Scientist: The target is a CHAP domain-containing protein from Cytophagales: MGVCQLLPDRLRVDSLARLRECVLKTAESQSFVKEKNNRNEHPQINEYLKACGFKAPEKMLPQHKAWCAAFVTWVYKQCGISVPSKSGAAAVLTWNSMTAQRIRPGEAVLPADAVTYKQWSHIELIRYWPLDPRITYFYTTGGNTTAGAKQHGVYVNIQRSKSFVRNTIRLIR

The starting minibinder is: QDDDERLYDAVVRLYELFKKEGLLTPAEFELMANAMSSSDPDLARFRRRLRRFARDLRSVARRPGSPEAAELLAAL

Backbone model:
Amino acid sequence: MGVCQLLPDRLRVDSLARLRECVLKTAESQSFVKEKNNRNEHPQINEYLKACGFKAPEKMLPQHKAWCAAFVTWVYKQCGISVPSKSGAAAVLTWNSMTAQRIRPGEAVLPADAVTYKQWSHIELIRYWPLDPRITYFYTTGGNTTAGAKQHGVYVNIQRSKSFVRNTIRLIR
Amino acid sequence: QDDDERLYDAVVRLYELFKKEGLLTPAEFELMANAMSSSDPDLARFRRRLRRFARDLRSVARRPGSPEAAELLAAL
């Protein structure tokens, strides 16, 4: 639960903004994670998977080590934010099952919200969502993607299409 | 394409229900679901992996399940 339930409104808003900043800065701090063989192998990927409850991720088969959701889970946990899942939230399906945490109609998309996509099983953290509805793109930080480069890794400021968004999930309230 | 999204929504609901019913461990279900992930958009790959996962869920469901699971499977 958040710390801000007992604070005056102005201080509560500031505390939530600091949590969102923590999430964005923590995610960006991971941009050194680049896979050499594109087989889901990197010491830091194992740390993301451990945050989801896997005891020995270094022994897991590469096809079981998809890590985009584990990265997002790890980032929130680094900032003291609870991820509501008994399973550790290592799978994008688990994030898509968090119906109570989806943004509601009329709520603006905010930095540090999580976003999942249509047409592929992937999740990222929103960095910047332009408010102008005529702008068709937004920016993310995400892992287990290429962002147009050769290496799979963590990338900052990835441009994505608003039309491909499946769900926006908000853990910071 | 809308059919694929409806299938995905049903799969999400069944996945969580099956984890709750203990048909496989939560870790086993997370591992199975991770096989759908990919680094970049690829609609043909997504369709193929989603349908394979739905088939795998149906195989798990051949064991006794709840009426709620049966309704969701019928919608697939």
């Amino acid at each position: 639960m958040g710390v801000c339930q007992l604070l005056p409104d102005r201080l509560r808003v500031d505390s939530l903004a600091r949590l969102r900043e923590c999430v964005l800065k923590t995610a960006e701090s991971q941009s050194f994670v680049k896979e050499k063989n594109n087989r889901n192998e990197h010491p830091q990927i194992n740390e993301y998977l451990k945050a989801c409850g896997f005891k020995a991720p270094e022994k897991m088969l590469p096809q079981h080590k998809a890590w985009c959701a584990a990265f997002v889970t790890w980032v929130y946990k680094q900032c003291g934010i609870s991820v509501p899942s008994k399973s550790g939230a290592a799978a994008v399906l688990t994030w898509n099952s968090m119906t109570a945490q989806r943004i509601r109609p009329g709520e603006a998309v905010l930095p540090a919200d999580a976003v999942t996509y249509k047409q592929w099983s992937h999740i990222e953290l929103i960095r910047y969502w332009p408010l102008d509805p005529r702008i068709t793109y937004f920016y993310t930080t995400g892992g287990n993607t290429t962002a147009g480069a050769k290496q799979h890794g963590v990338y900052v400021n990835i441009q994505r299409s608003k039309s491909f968004v499946r769900n926006t999930i908000r853990l910071i309230r | 394409q809308d059919d694929d999204e409806r299938l995905y929504d049903a799969v999400v609901r069944l996945y969580e229900l099956f984890k709750k019913e203990g048909l496989l461990t939560p870790a086993e279900f997370e591992l199975m679901a991770n096989a759908m992930s990919s680094s970049d958009p690829d609609l043909a790959r997504f369709r193929r992996r989603l349908r394979r996962f739905a088939r795998d869920l149906r195989s798990v469901a051949r064991r006794p399940g709840s009426p709620e699971a049966a309704e969701l499977l019928a919608a697939l």

Colleague: All structures and binding outcomes here are computational predictions, and none has been measured.

Scientist: The first trial makes the binder swaps N34I and S37D. Asn34 hydrogen-bonds to the backbone of target Ala66, while Ser37 only grazes the target. What happens?

Colleague: This is expected to be a much stronger binder, and it becomes the template, the design that swaps build on. Ile34 nestles against target His64, Ala66 and Ala90, while Asp37 hydrogen-bonds to target Ser121 and the Val92 backbone. Binder Ser38 gains backbone bonds too. Nonpolar packing and loop anchoring may both contribute.

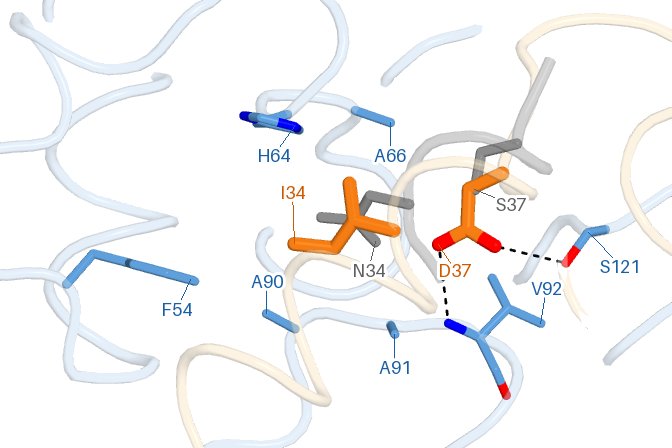
N34I and S37D, with old side chains gray, new ones orange and target residues, including Ala66, Val92 and Ser121, blue. The close-ups each come from a single predicted structure, whose polar contacts are dashed; the description keeps to bonds found in a majority of the models.

Scientist: What about E5D with F46M? Glu5 forms a salt bridge with target Arg166, and Phe46 rests against target Gln119, Trp120 and Ser121.

Colleague: Expect a weaker binder. Asp5 keeps the bridge, but Met46 loses target Ser121. A ring may fit there better, though neither swap is isolated.

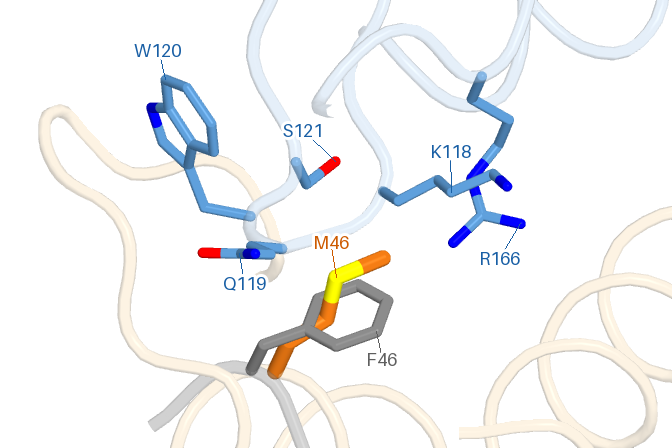
F46M beside target Gln119, Trp120 and Ser121.

Scientist: And E5R with V12L? One reverses the charge facing target Arg166; the other replaces a valine touching target Leu93, Asn96 and Ser97.

Colleague: Predicted binding is about the same, so the template stays. Arg5 has no steady partner, and Leu12 keeps valine's contacts. Either the salt bridge matters little or leucine offsets its loss.

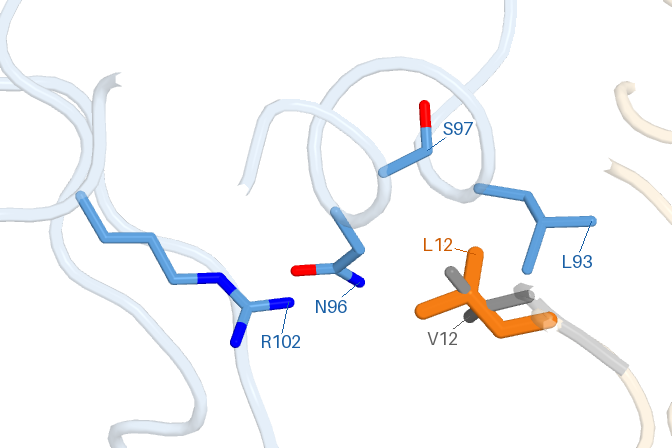
V12L with target Leu93, Asn96 and Ser97.

Scientist: How do A33G and P41F fare? Ala33 touches target Leu93, and Pro41 lies against target Trp120.

Colleague: They are expected to give a comparable binder. Gly33 makes only faint contact, while Phe41 reaches both Gln119 and Trp120 on the target. Loss and gain may cancel.

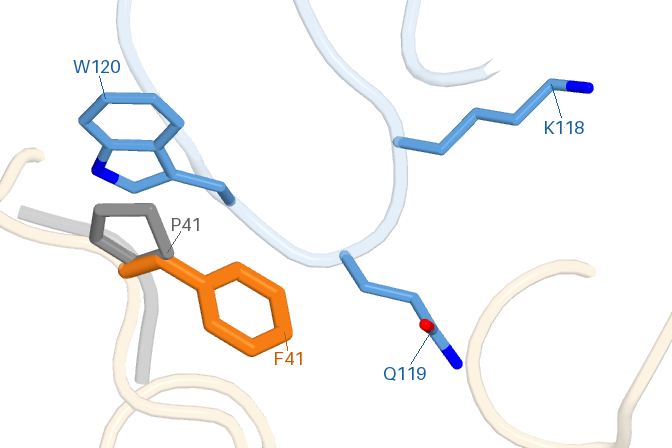
P41F near target Gln119 and Trp120.

Scientist: Suppose those same positions take A33V and P41R?

Colleague: That variant is expected to be a weaker binder, although Val33 adds target Ala91 and Arg41 hydrogen-bonds to target Gln119. Binder Phe53 loses target Leu93, so the bulkier valine may disturb neighboring packing.

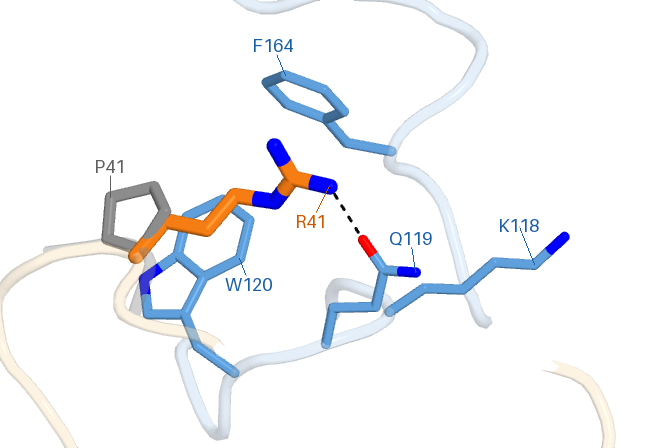
P41R with target Gln119, Trp120 and Phe164.

Scientist: Next come D37G and F46Y. Asp37 bonds to target Val92 and Ser121, and Phe46 meets the target stretch from Gln119 to Ser121.

Colleague: A much weaker binder is expected. No reliable bound arrangement emerges, so there are no new contacts to read. Glycine removes the carboxylate and may loosen the loop, but tyrosine could also be responsible.

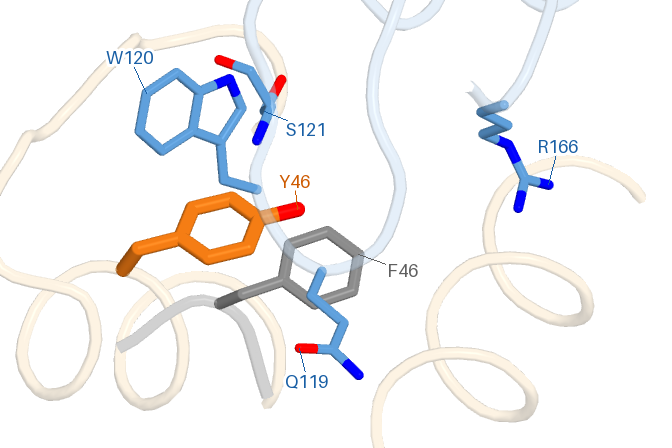
F46Y shown with target Gln119, Trp120 and Ser121.

Scientist: What of I34K and D40S? Ile34 contacts target His64, Ala66 and Ala90; Asp40 hydrogen-bonds to target Thr145 and Thr146.

Colleague: Expected binding hardly moves. Lys34 lies along target Phe54, Ala90 and Ala91 and bonds to the His64 and Ala66 backbones, while Ser40's backbone bonds to target Trp120. Lysine's hydrocarbon stem plausibly stands in for isoleucine.

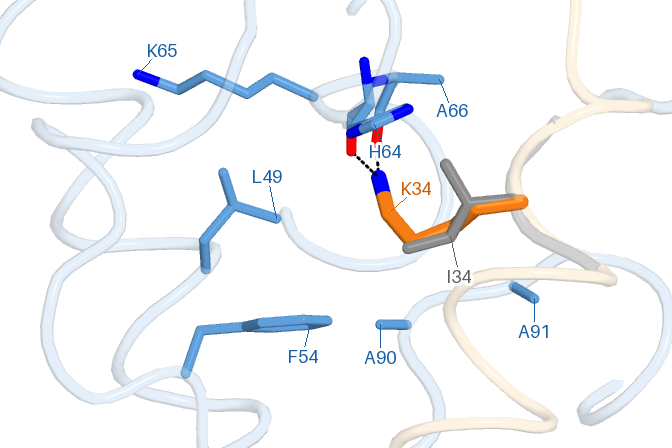
I34K among target Phe54, His64, Ala66 and Ala90.

Scientist: And E16L with L43V? Glu16 hydrogen-bonds to target Ser97, and Leu43 touches target Gln119.

Colleague: This is expected to be an equally strong binder, or nearly so. Both replacements keep their partners, though Leu16 cannot make the hydrogen bond, which suggests it is dispensable.

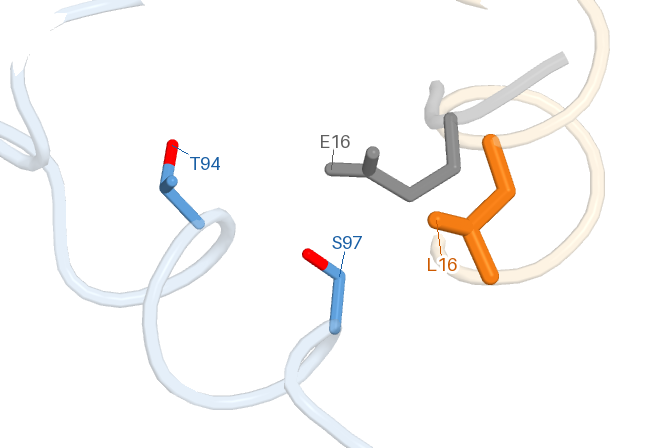
E16L beside target Thr94 and Ser97.

Scientist: Consider Y8N and E30Y. Tyr8 contacts target Leu93, Asn96 and Arg166. Glu30 hydrogen-bonds to target Ser87, Thr94 and the backbones of Ala90 and Ala91.

Colleague: The result is expected to be a far weaker binder. Asn8 retains only target Arg166, and Tyr30 trades that bonding network for target Phe54, Met60, His64 and Ala90. Losing Tyr8's broad ring may be costly, though either swap could contribute.

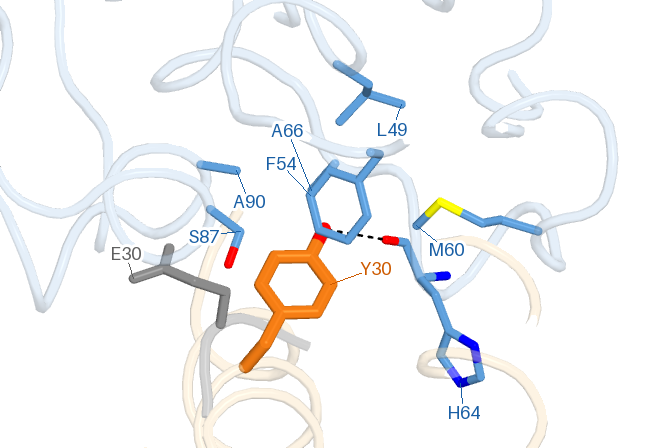
E30Y with target Phe54, Met60, His64 and Ser87.

Scientist: How about E16Q and L31F? Glu16 bonds to target Ser97, and Leu31 sits against target Phe54 and His64.

Colleague: No real change in binding is predicted. Gln16 bonds to target Thr99 and the Ser97 backbone, while Phe31 keeps only target His64. Both positions seem tolerant.

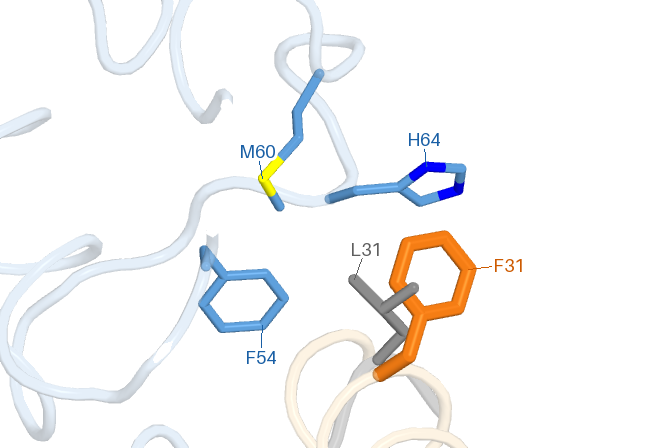
L31F near target Phe54, Met60 and His64.

Scientist: What follows from E5K and S39I? Glu5 pairs with target Arg166, and Ser39's backbone bonds to target Thr145.

Colleague: Expect a much weaker binder. It shifts on the target: Lys5 meets target Gln119, Ile39 merely brushes target Trp120, and binder Tyr8 leaves target Leu93 and Asn96. Since a charge reversal at position 5 is tolerated alongside V12L, the branched isoleucine in the loop is the likelier cause.

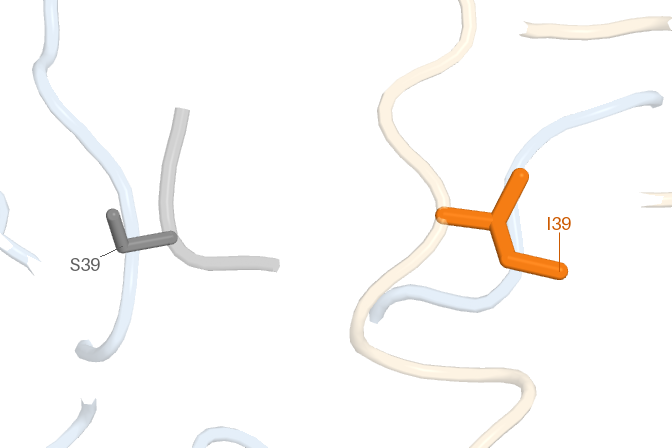
S39I, with the old binder laid onto the new pose.

Scientist: Then E30I and P41Y? Glu30 has its hydrogen bonds around target Ser87 and Thr94, and Pro41 touches target Trp120.

Colleague: A similarly strong binder is expected. Ile30 contacts target Ser87 and Gly88, while Tyr41 keeps target Trp120 and bonds to Gln119. Either Glu30's network is worth less than it looks, or tyrosine compensates.

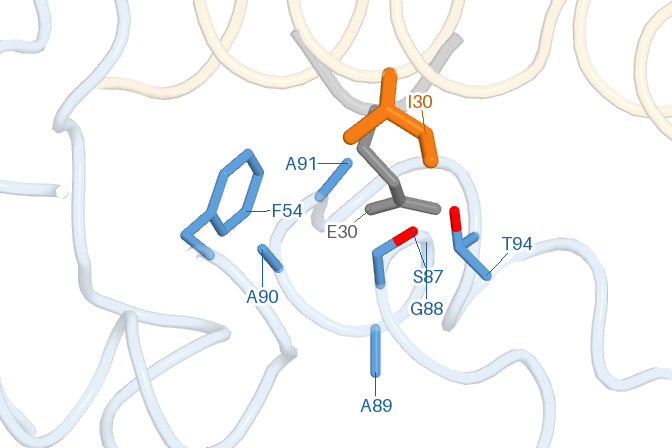
E30I beside target Ser87, Gly88 and Thr94.

Scientist: What about Y15D and S39P? Tyr15 covers target Leu93 and Thr94, hydrogen-bonding to the latter; Ser39 has its backbone bond to target Thr145.

Colleague: This is expected to be a far weaker binder, with no dependable placement to inspect. Aspartate would put charge beside a nonpolar leucine, and proline restricts the loop and removes a backbone hydrogen donor. Either might explain it.

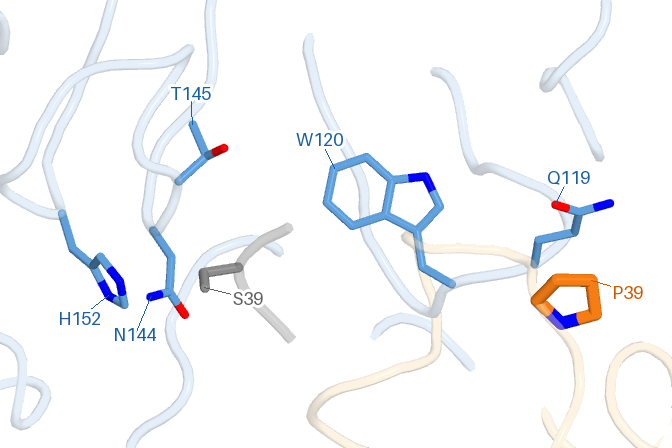
S39P laid onto the earlier design's pose, near target Trp120, Thr145 and His152.

Scientist: And A33I with L43K? Ala33 touches target Leu93, and Leu43 touches target Gln119.

Colleague: The pair is expected to make a weaker binder. Lys43 keeps its partner and Ile33 adds target Ala91, but binder Glu30 loses target Ser87. As with valine, branching at position 33 may crowd the interface.

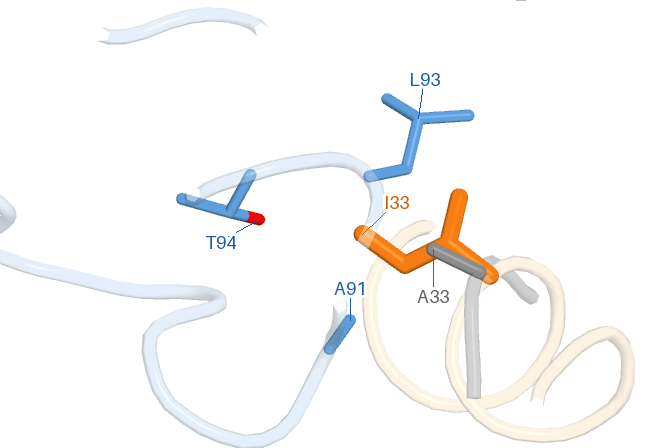
A33I with target Ala91, Leu93 and Thr94.

Scientist: Take Y15I and F46Y. Tyr15 lies over target Leu93 and Thr94, and Phe46 against target Gln119, Trp120 and Ser121.

Colleague: A much weaker binder is the expectation. Ile15 has no stable contact, and binder Tyr8 loses target Leu93 and Asn96, although Tyr46 adds a bond to target Ser121's backbone. Position 15 may need a ring, but F46Y also appears in another large predicted loss.

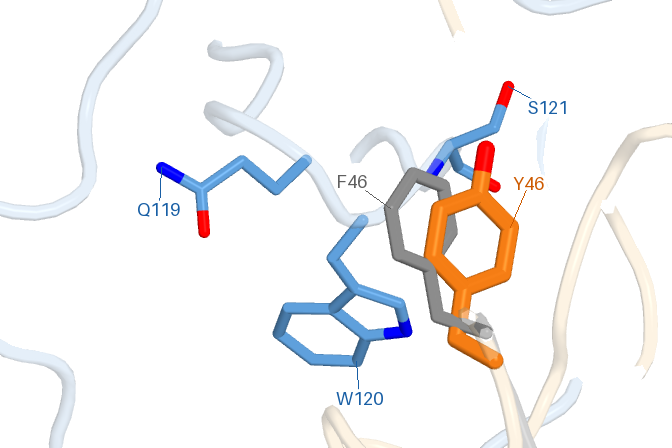
F46Y near target Gln119, Trp120 and Ser121, with the old binder laid onto the new pose.

Scientist: How do V12L and Y15F fare? Val12 touches target Leu93, Asn96 and Ser97; Tyr15 touches target Leu93 and bonds to Thr94.

Colleague: This is expected to be a stronger binder, and it becomes the template. Both residues keep their neighbors, though Phe15 lacks the hydrogen bond. More nonpolar packing around target Leu93 may help. V12L gives no predicted gain alongside E5R, but that doesn't settle which swap matters here.

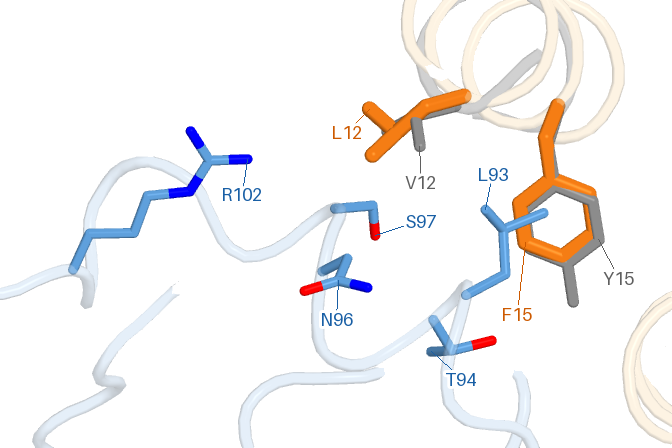
V12L and Y15F with target Leu93, Thr94, Asn96 and Ser97.

Scientist: What about F15L and S38M? Phe15 covers target Leu93 and Thr94, and Ser38's backbone bonds to target Ser121 and His122.

Colleague: They are expected to yield a far weaker binder. Met38 keeps those bonds, but Leu15 loses target Thr94, and binder Tyr8 moves from target Leu93 toward Trp120 and Ser121. That again suggests position 15 needs a ring, without clearing methionine.

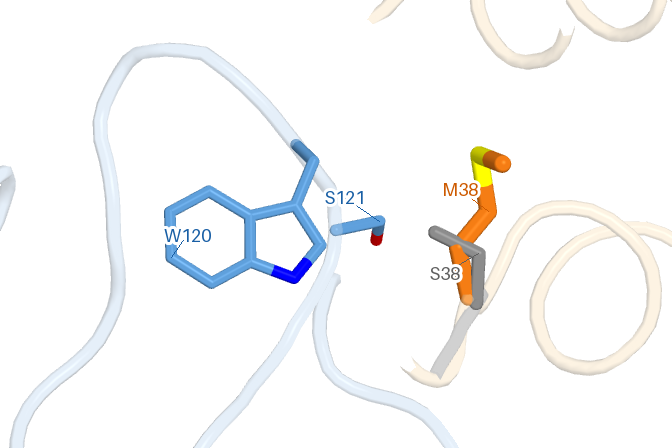
S38M beside target Trp120 and Ser121.

Scientist: Which design comes out best overall?

Colleague: The template carrying V12L, Y15F, N34I and S37D, which is expected to be a much stronger binder than the start: QDDDERLYDAVLRLFELFKKEGLLTPAEFELMAIAMDSSDPDLARFRRRLRRFARDLRSVARRPGSPEAAELLAAL

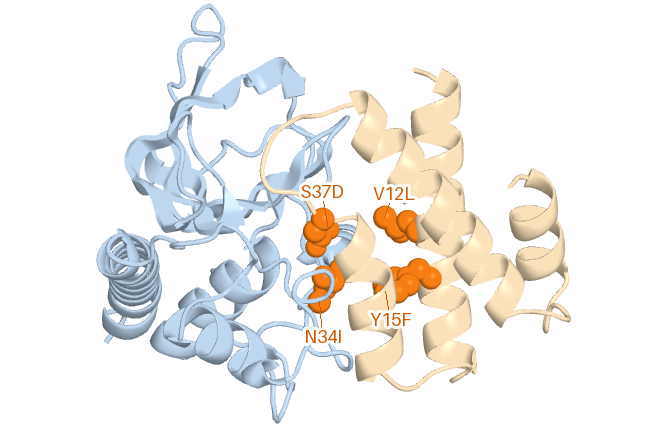
The final complex, with the target pale blue, the binder pale orange and side chains that differ from the start as orange spheres.

Scientist: So what does this target want from a binder?

Colleague: The predictions favor nonpolar cover around target Leu93, from binder Tyr8, Leu12, an aromatic Phe15 and a small Ala33. They also favor a side chain with hydrocarbon reach at binder position 34, Asp37 bonding to target Val92 and Ser121, a loop whose backbone meets target Ser121, His122 and Thr145, and Phe46 against target Trp120. Binder positions 16 and 31 look more forgiving.

Because the swaps come in pairs, the cautions are inferences: avoid removing the binder's rings at 8 and 15, branching at 33, glycine at 37, isoleucine or proline at 39, and methionine or tyrosine at 46.